# Minibinder mutations against the PH domain of spectrin beta chain, non-erythrocytic 2

The target is the PH domain of human spectrin beta chain, non-erythrocytic 2.

Target sequence: QEQMEGMLCRKQEMEAFGKKAANRSWQNVYCVLRRGSLGFYKDAKAASAGVPYHGEVPVSLARAQGSVAFDYRKRKHVFKLGLQDGKEYLFQAKDEAEMSSWLRVVNAAIA

Starting binder sequence: QLSPYELLLRFIDRNPRASRAELERAFQRALRRIGNPKDAALYRFYYEHYVQQRDARRARRAAQ

Predicted complex (target, then binder):
């Protein structure tokens, strides 16, 4: 029902079960939200071809939490996504409007 | 000229120990100073996210 896609800059903070992510760098990732899951791809062509970003399977938004990252001051327009399994991501949108749009769609998909 | 997000960050920093009632009053005063309707809507959107996060943190601490 809820759908959205586009390029975001992603930083993984936590792996599942409370472990800090091994690669915590910012990477540009094409994100596709569909059917309550968020898929990651190198770009729009990879998304169309179904070729995942570094073999990553889509993550479920069930019982996830999306929020504005008010405590992260190193970049503007950052929102946080916390997953049920303990994974945590930060996403940077290009501007405030894009950030608010993503958060609305993400939180609607969670509900 | 500060964006609605930057304005809310300043608002947060200026009200670190406000009660919920004090925070709401300060927010309404700040909101009235924003003339552009799209900016005001974004500012309210950010405020609502902030108070939700604040309430959730307080509930977690109270449960511990």

None of these binders has been made or assayed, so all structures and binding effects are predictions.

## Design 1: Q1M, P4A, R58A

With Q1M, P4A and R58A, the binder ranks lower than its parent, the best design so far, which here is the starting sequence. In the parent, P4 in helix 1 rests against target E96, while Q1 and R58 make no lasting contact. The mutant cannot be placed reliably on the target, so contacts do not explain the loss.

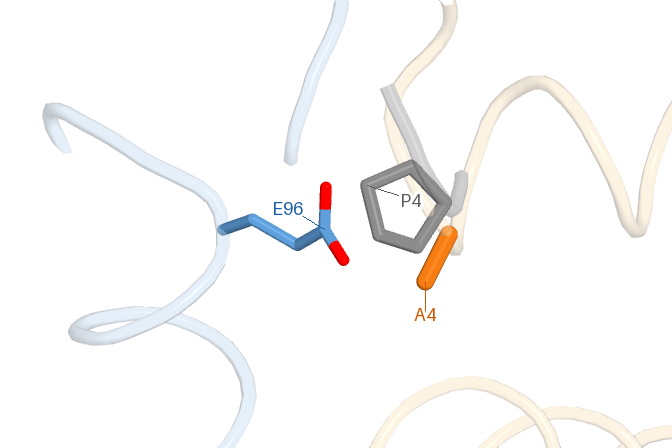
P4A beside target E96, with the old side chain in gray, the new one in orange and the target in blue. Only one of the repeated predictions is pictured each time, with dashes for its possible hydrogen bonds; the text follows the consensus of the predictions, so the two can differ.

## Design 2: P4A, H49E

Pairing P4A with H49E makes predicted affinity fall. The parent's H49, in helix 3, lies against target V68 and F70. Glutamate replaces that ring with a flexible acid, but the new binding position is uncertain, and neither mutation can be blamed separately.

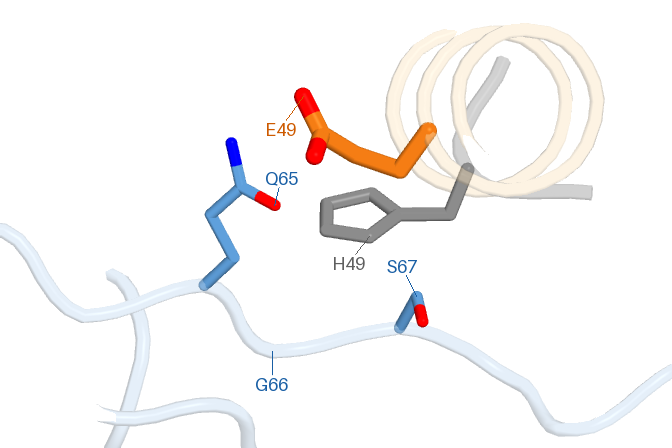
H49E with target Q65, G66 and S67, the old binder overlaid on the new pose.

## Design 3: E6Y, F45L

The E6Y and F45L mutant is predicted to bind more weakly. Tyrosine removes the charge that lets binder E6 form a salt bridge with target K76. Leucine offers less surface than the F45 ring, which covers target S100, L103 and R104. Either loss could matter, though there is no dependable model of the complex.

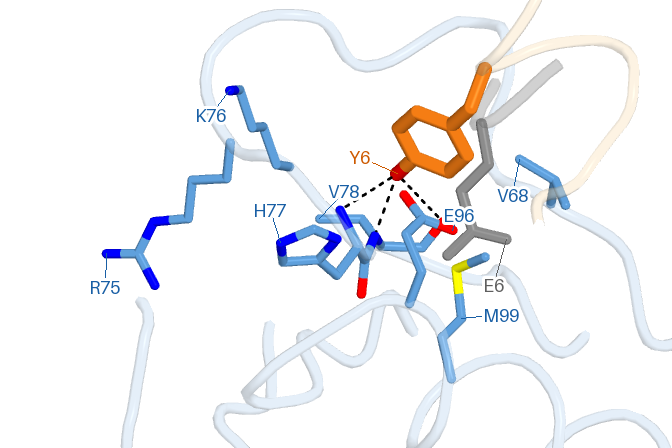
E6Y with target V68, R75, K76, H77, V78, E96 and M99, the old binder overlaid on the new pose.

## Design 4: P4N, F45D

P4N with F45D is expected to give a weaker binder. Both the proline beside target E96 and the phenylalanine against the target helix become polar. A short, charged aspartate is probably a poor partner for target L103, but the mutant's placement is too uncertain to confirm this.

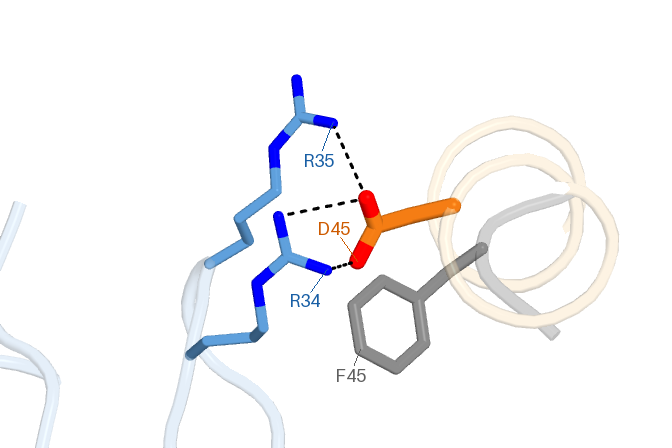
F45D with target R34 and R35, the old binder overlaid on the new pose.

## Design 5: E6Y, L9V

Combining E6Y and L9V also ranks lower, leaving the starting sequence as the parent. The acid facing target K76 is again removed, and binder L9, which leans on target R73, becomes shorter and less suited to a helix. Both are plausible costs, although no clear binding mode emerges.

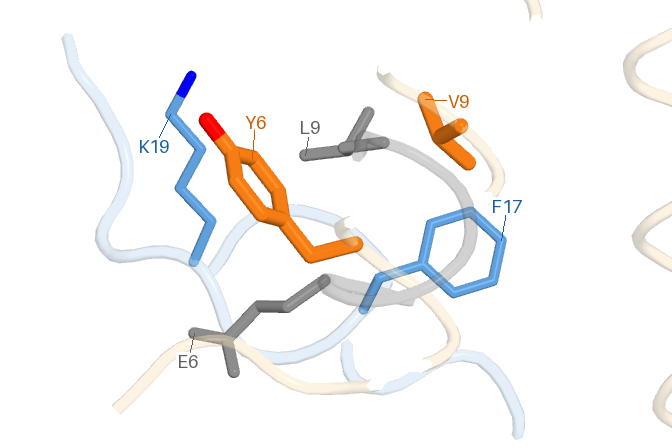
E6Y and L9V with target F17 and K19, the old binder overlaid on the new pose.

## Design 6: E6D, Y46F

With E6D and Y46F, predicted affinity rises sharply, and this design becomes the parent. Binder D6 keeps the salt bridge to target K76 on a shorter side chain. In helix 3, Y46 touches target V68, F70, E96 and M99 and hydrogen bonds to E96. F46 gives up that bond and the F70 contact but keeps the rest, while binder Q53 loses its contact with target S67.

A partly buried hydroxyl may cost more to strip of water than its bond repays, and aspartate has less flexibility to lose on binding. Either mutation could account for the gain.

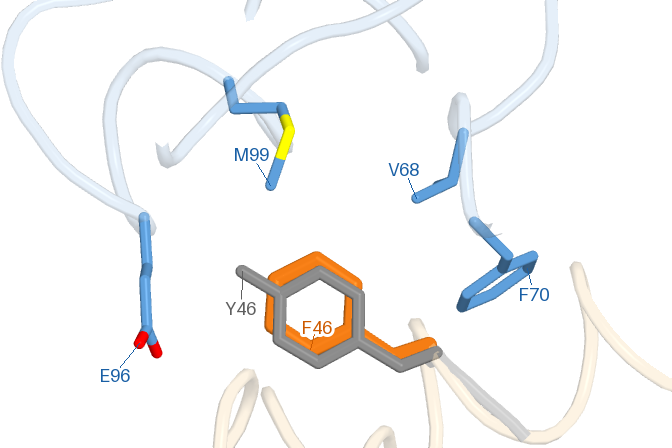
Y46F with target V68, F70, E96 and M99.

## Design 7: L9R, F46Y

The design carrying L9R and F46Y is predicted to bind worse. Where L9 rests on target R73, R9 lies along F70 and K76 and hydrogen bonds to the backbone of Y72 and R73. The binder shifts, with Y46 keeping target V68 but exchanging E96 and M99 for L103. Binder D13 loses its salt bridge to target R73, and binder Y5 its backbone bond to E96, which may outweigh the new bonds.

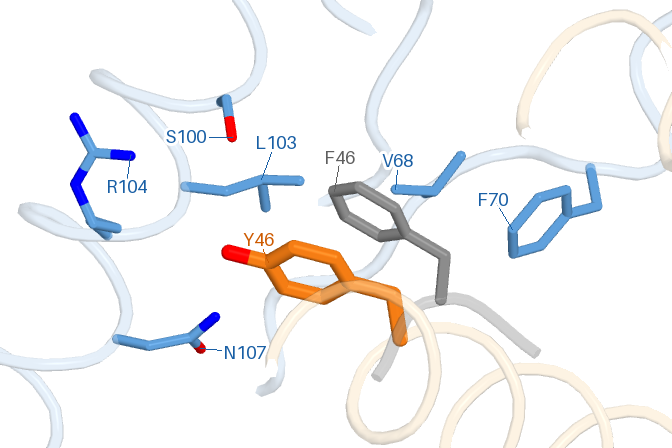
F46Y with target V68, F70, S100, L103, R104 and N107, the old binder overlaid on the new pose.

## Design 8: P4A, E48G

P4A together with E48G ranks slightly higher, and both mutations carry forward. The parent's P4 only grazes target E96, whereas A4 forms a backbone hydrogen bond to it, as alanine has the amide hydrogen that proline lacks. Binder position 48 stays out of contact, and binder D39 now sits near the like charge of E96. The new bond may help, but P4A also appears in the lower-ranked designs 1 and 2, so it does not guarantee a gain.

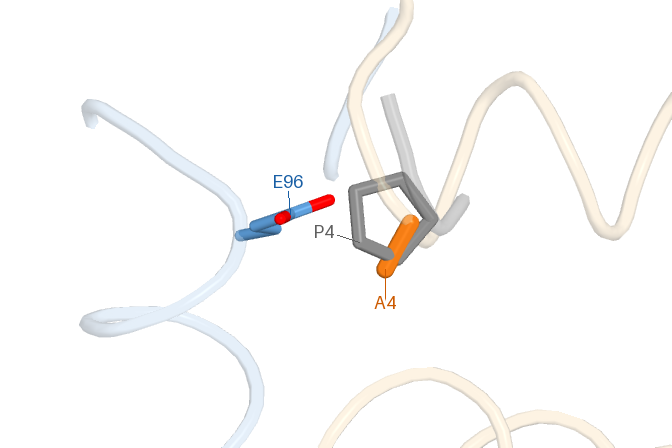
P4A with target E96.

## Design 9: L9W, L42K, H49R

Predicted affinity falls steeply with L9W, L42K and H49R. In the parent, L9 meets target R73, L42 meets E96, and H49 meets V68 and F70. A bulky ring and two long cations may disrupt these fits, but without a trustworthy placement the cause stays open.

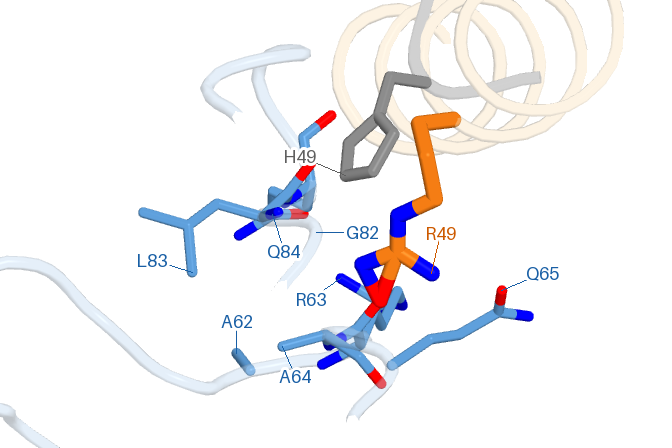
H49R with target A62 to Q65 and G82 to Q84, the old binder overlaid on the new pose.

## Design 10: F45T, Q53V

F45T plus Q53V is expected to make a weaker binder. T45 only brushes target S100, where phenylalanine spans S100, L103 and R104. V53 still touches target F70 but cannot reproduce glutamine's hydrogen bond to the V68 backbone, and binder Y5 loses F70. New contacts, between binder H49 and target L103 and a salt bridge from binder R57 to target D71, apparently do not compensate.

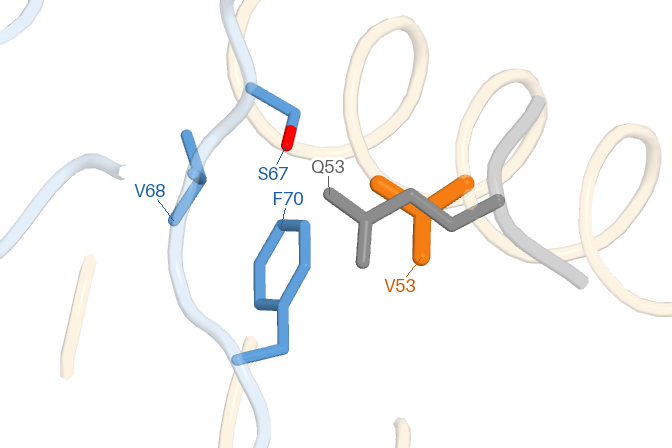
Q53V with target S67, V68 and F70.

## Design 11: L9R, P37G, F46Y

The combination of L9R, P37G and F46Y ranks far lower. R9 again bonds to the backbone of target Y72 and R73, and position 37 remains off the interface. Y46 hydrogen bonds to target E96 but lies against V68 and F70 instead of E96 and M99. Binder A4 and Y5 both lose their backbone bonds to E96, suggesting that the start of helix 1 is less well anchored.

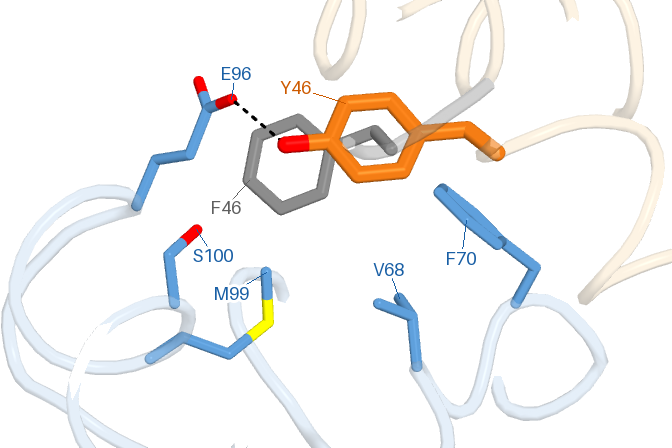
F46Y with target V68, F70, E96, M99 and S100.

## Design 12: A4N, Y50F

A4N and Y50F leave predicted affinity about the same, and the parent is retained. N4 keeps the backbone bond to target E96 and adds a side-chain bond, but binder S3 loses its own bond to E96, perhaps an even trade. F50 sits against target F70 just as tyrosine does, which suggests that the ring matters more than the hydroxyl.

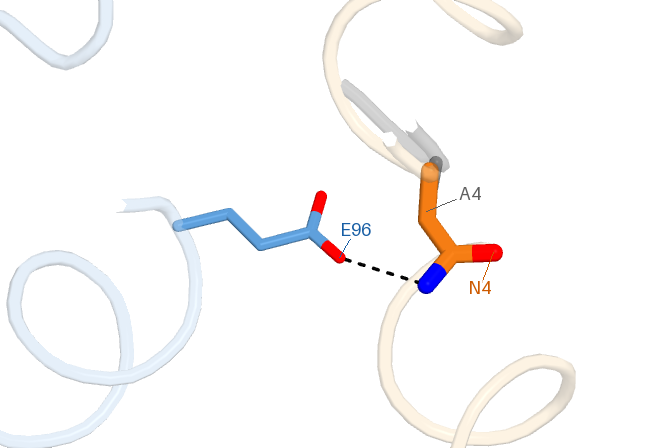
A4N with target E96.

## Design 13: A4N, F45M, F46V

With A4N, F45M and F46V, the design is predicted to bind much more weakly. It loses the adjacent rings that cover target S100, L103 and R104 and target E96 and M99, and its position on the target is unresolved. Since A4N is tolerated in design 12, the flexible methionine and small valine are the likelier causes.

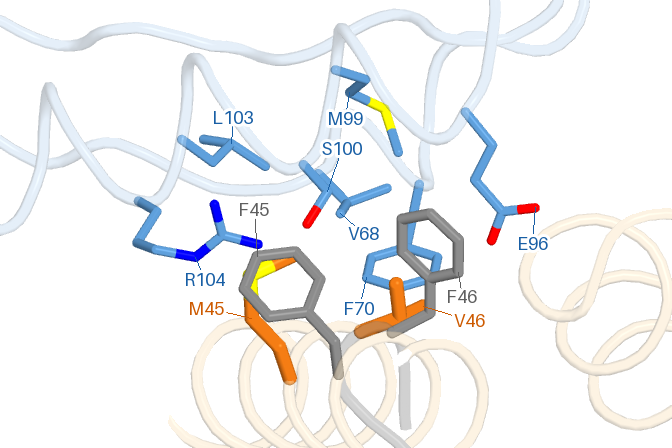
F46V and F45M with target V68, F70, E96, M99, S100, L103 and R104.

## Design 14: F46Y, H49F

Introducing F46Y and H49F lowers predicted affinity. Y46 adds contact with target V68 and a hydrogen bond to E96, while F49 keeps V68 and trades F70 for S67 and L103. Binder Q53 gains a bond to target S67, but binder S3 and A4 lose theirs to E96. The tyrosine hydroxyl may compete with them for that glutamate.

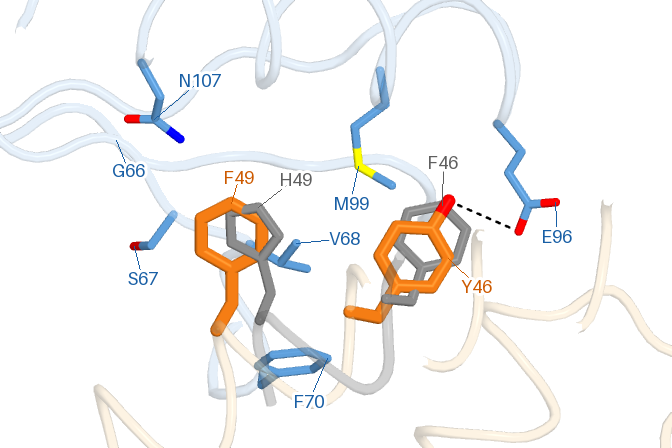
H49F and F46Y with target G66, S67, V68, F70, E96, M99 and N107.

## Design 15: P16R, H49E, V51A

The P16R, H49E and V51A mutant is predicted to bind more tightly and becomes the parent. E49 preserves histidine's contacts with target V68 and F70 and adds a hydrogen bond to the backbone of V68, in a target strand. Binder position 51 makes no lasting contact, and R16, in a loop, comes near the like charge of target R73.

The new bond is the most visible explanation, though H49E is not isolated. It also appears in the lower-ranked design 2, with a different parent and partner mutation, so any benefit may depend on context.

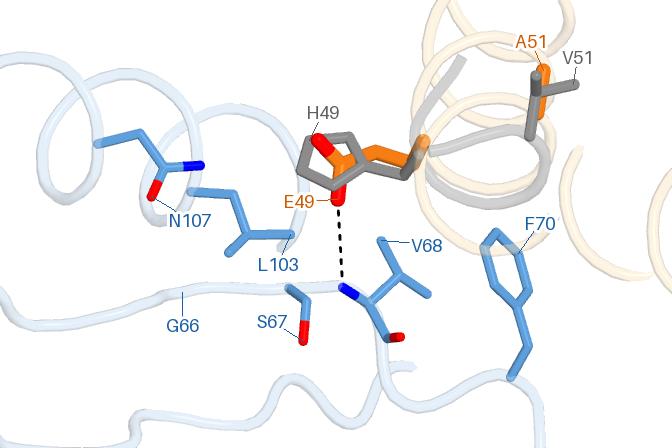
H49E and V51A with target G66, S67, V68, F70, L103 and N107.

## Design 16: L8M, D39R, F46Y

Adding L8M, D39R and F46Y gives a design that ranks lower. M8 keeps leucine's contact with target F70, R39 removes a like charge near E96, and Y46 hydrogen bonds to E96 and S100. These look harmless or helpful, yet binder S3 loses its bond to E96 and binder Y5 leaves target V68 and F70. Disturbing helix 1 may cost more than the local gains return.

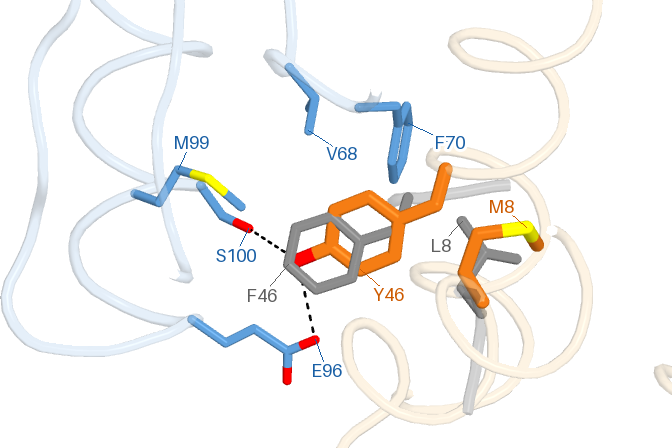
F46Y and L8M with target V68, F70, E96, M99 and S100.

## Design 17: A4P, L9R, F46Y

With A4P, L9R and F46Y, the design is predicted to bind worse. Proline cannot donate alanine's backbone bond to target E96, and binder Y5 loses its equivalent bond too. R9 reaches target F70 and K76 and makes a backbone hydrogen bond with R73, but brings like charges together there. Y46 moves from target E96 and M99 to V68 and F70, and the salt bridge from binder D6 to K76 breaks. Several of these changes probably contribute.

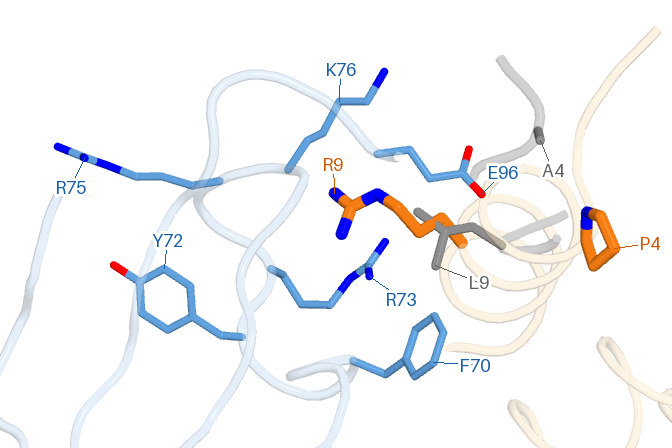
L9R and A4P with target F70, Y72, R73, R75, K76 and E96.

## Final design: P4A, E6D, P16R, Y46F, E48G, H49E, V51A

Design 15 is the best overall and includes the mutations of designs 6 and 8. It is predicted to bind far better than the starting sequence, with a confidently modelled interface.

Final binder sequence: QLSAYDLLLRFIDRNRRASRAELERAFQRALRRIGNPKDAALYRFFYGEYAQQRDARRARRAAQ

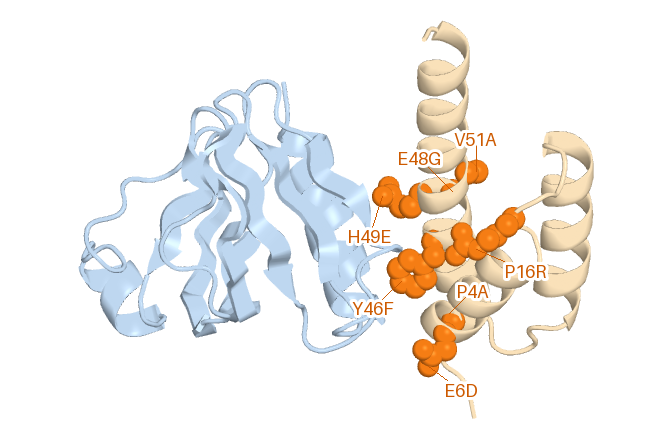
The final complex, with the target in pale blue, the binder in pale orange and side chains that differ from the start as orange spheres.

## What this target wants from a binder

The predictions favor nonpolar cover for target V68, F70 and M99, supplied collectively by binder Y5, L8, I12, F46 and Y50, with F45 against target S100 and R104. Phenylalanine is preferred at both 45 and 46. Every design that replaces F45 or restores Y46 ranks lower, although each carries other mutations too.

Around this core, the predictions favor hydrogen bonds to target E96 from binder S3 and the backbones of A4 and Y5, which calls for a free amide at position 4. Acids at binder positions 6 and 13 pair with target K76 and R73, while glutamate at 49 and glutamine at 53 bond to the backbone of target V68.

The predictions argue against tyrosine at binder position 6 and against exchanging L9 for valine, tryptophan or arginine, again judging from combined mutations. They also disfavor new hydrogen bonds that come at the expense of helix 1's hold on target E96.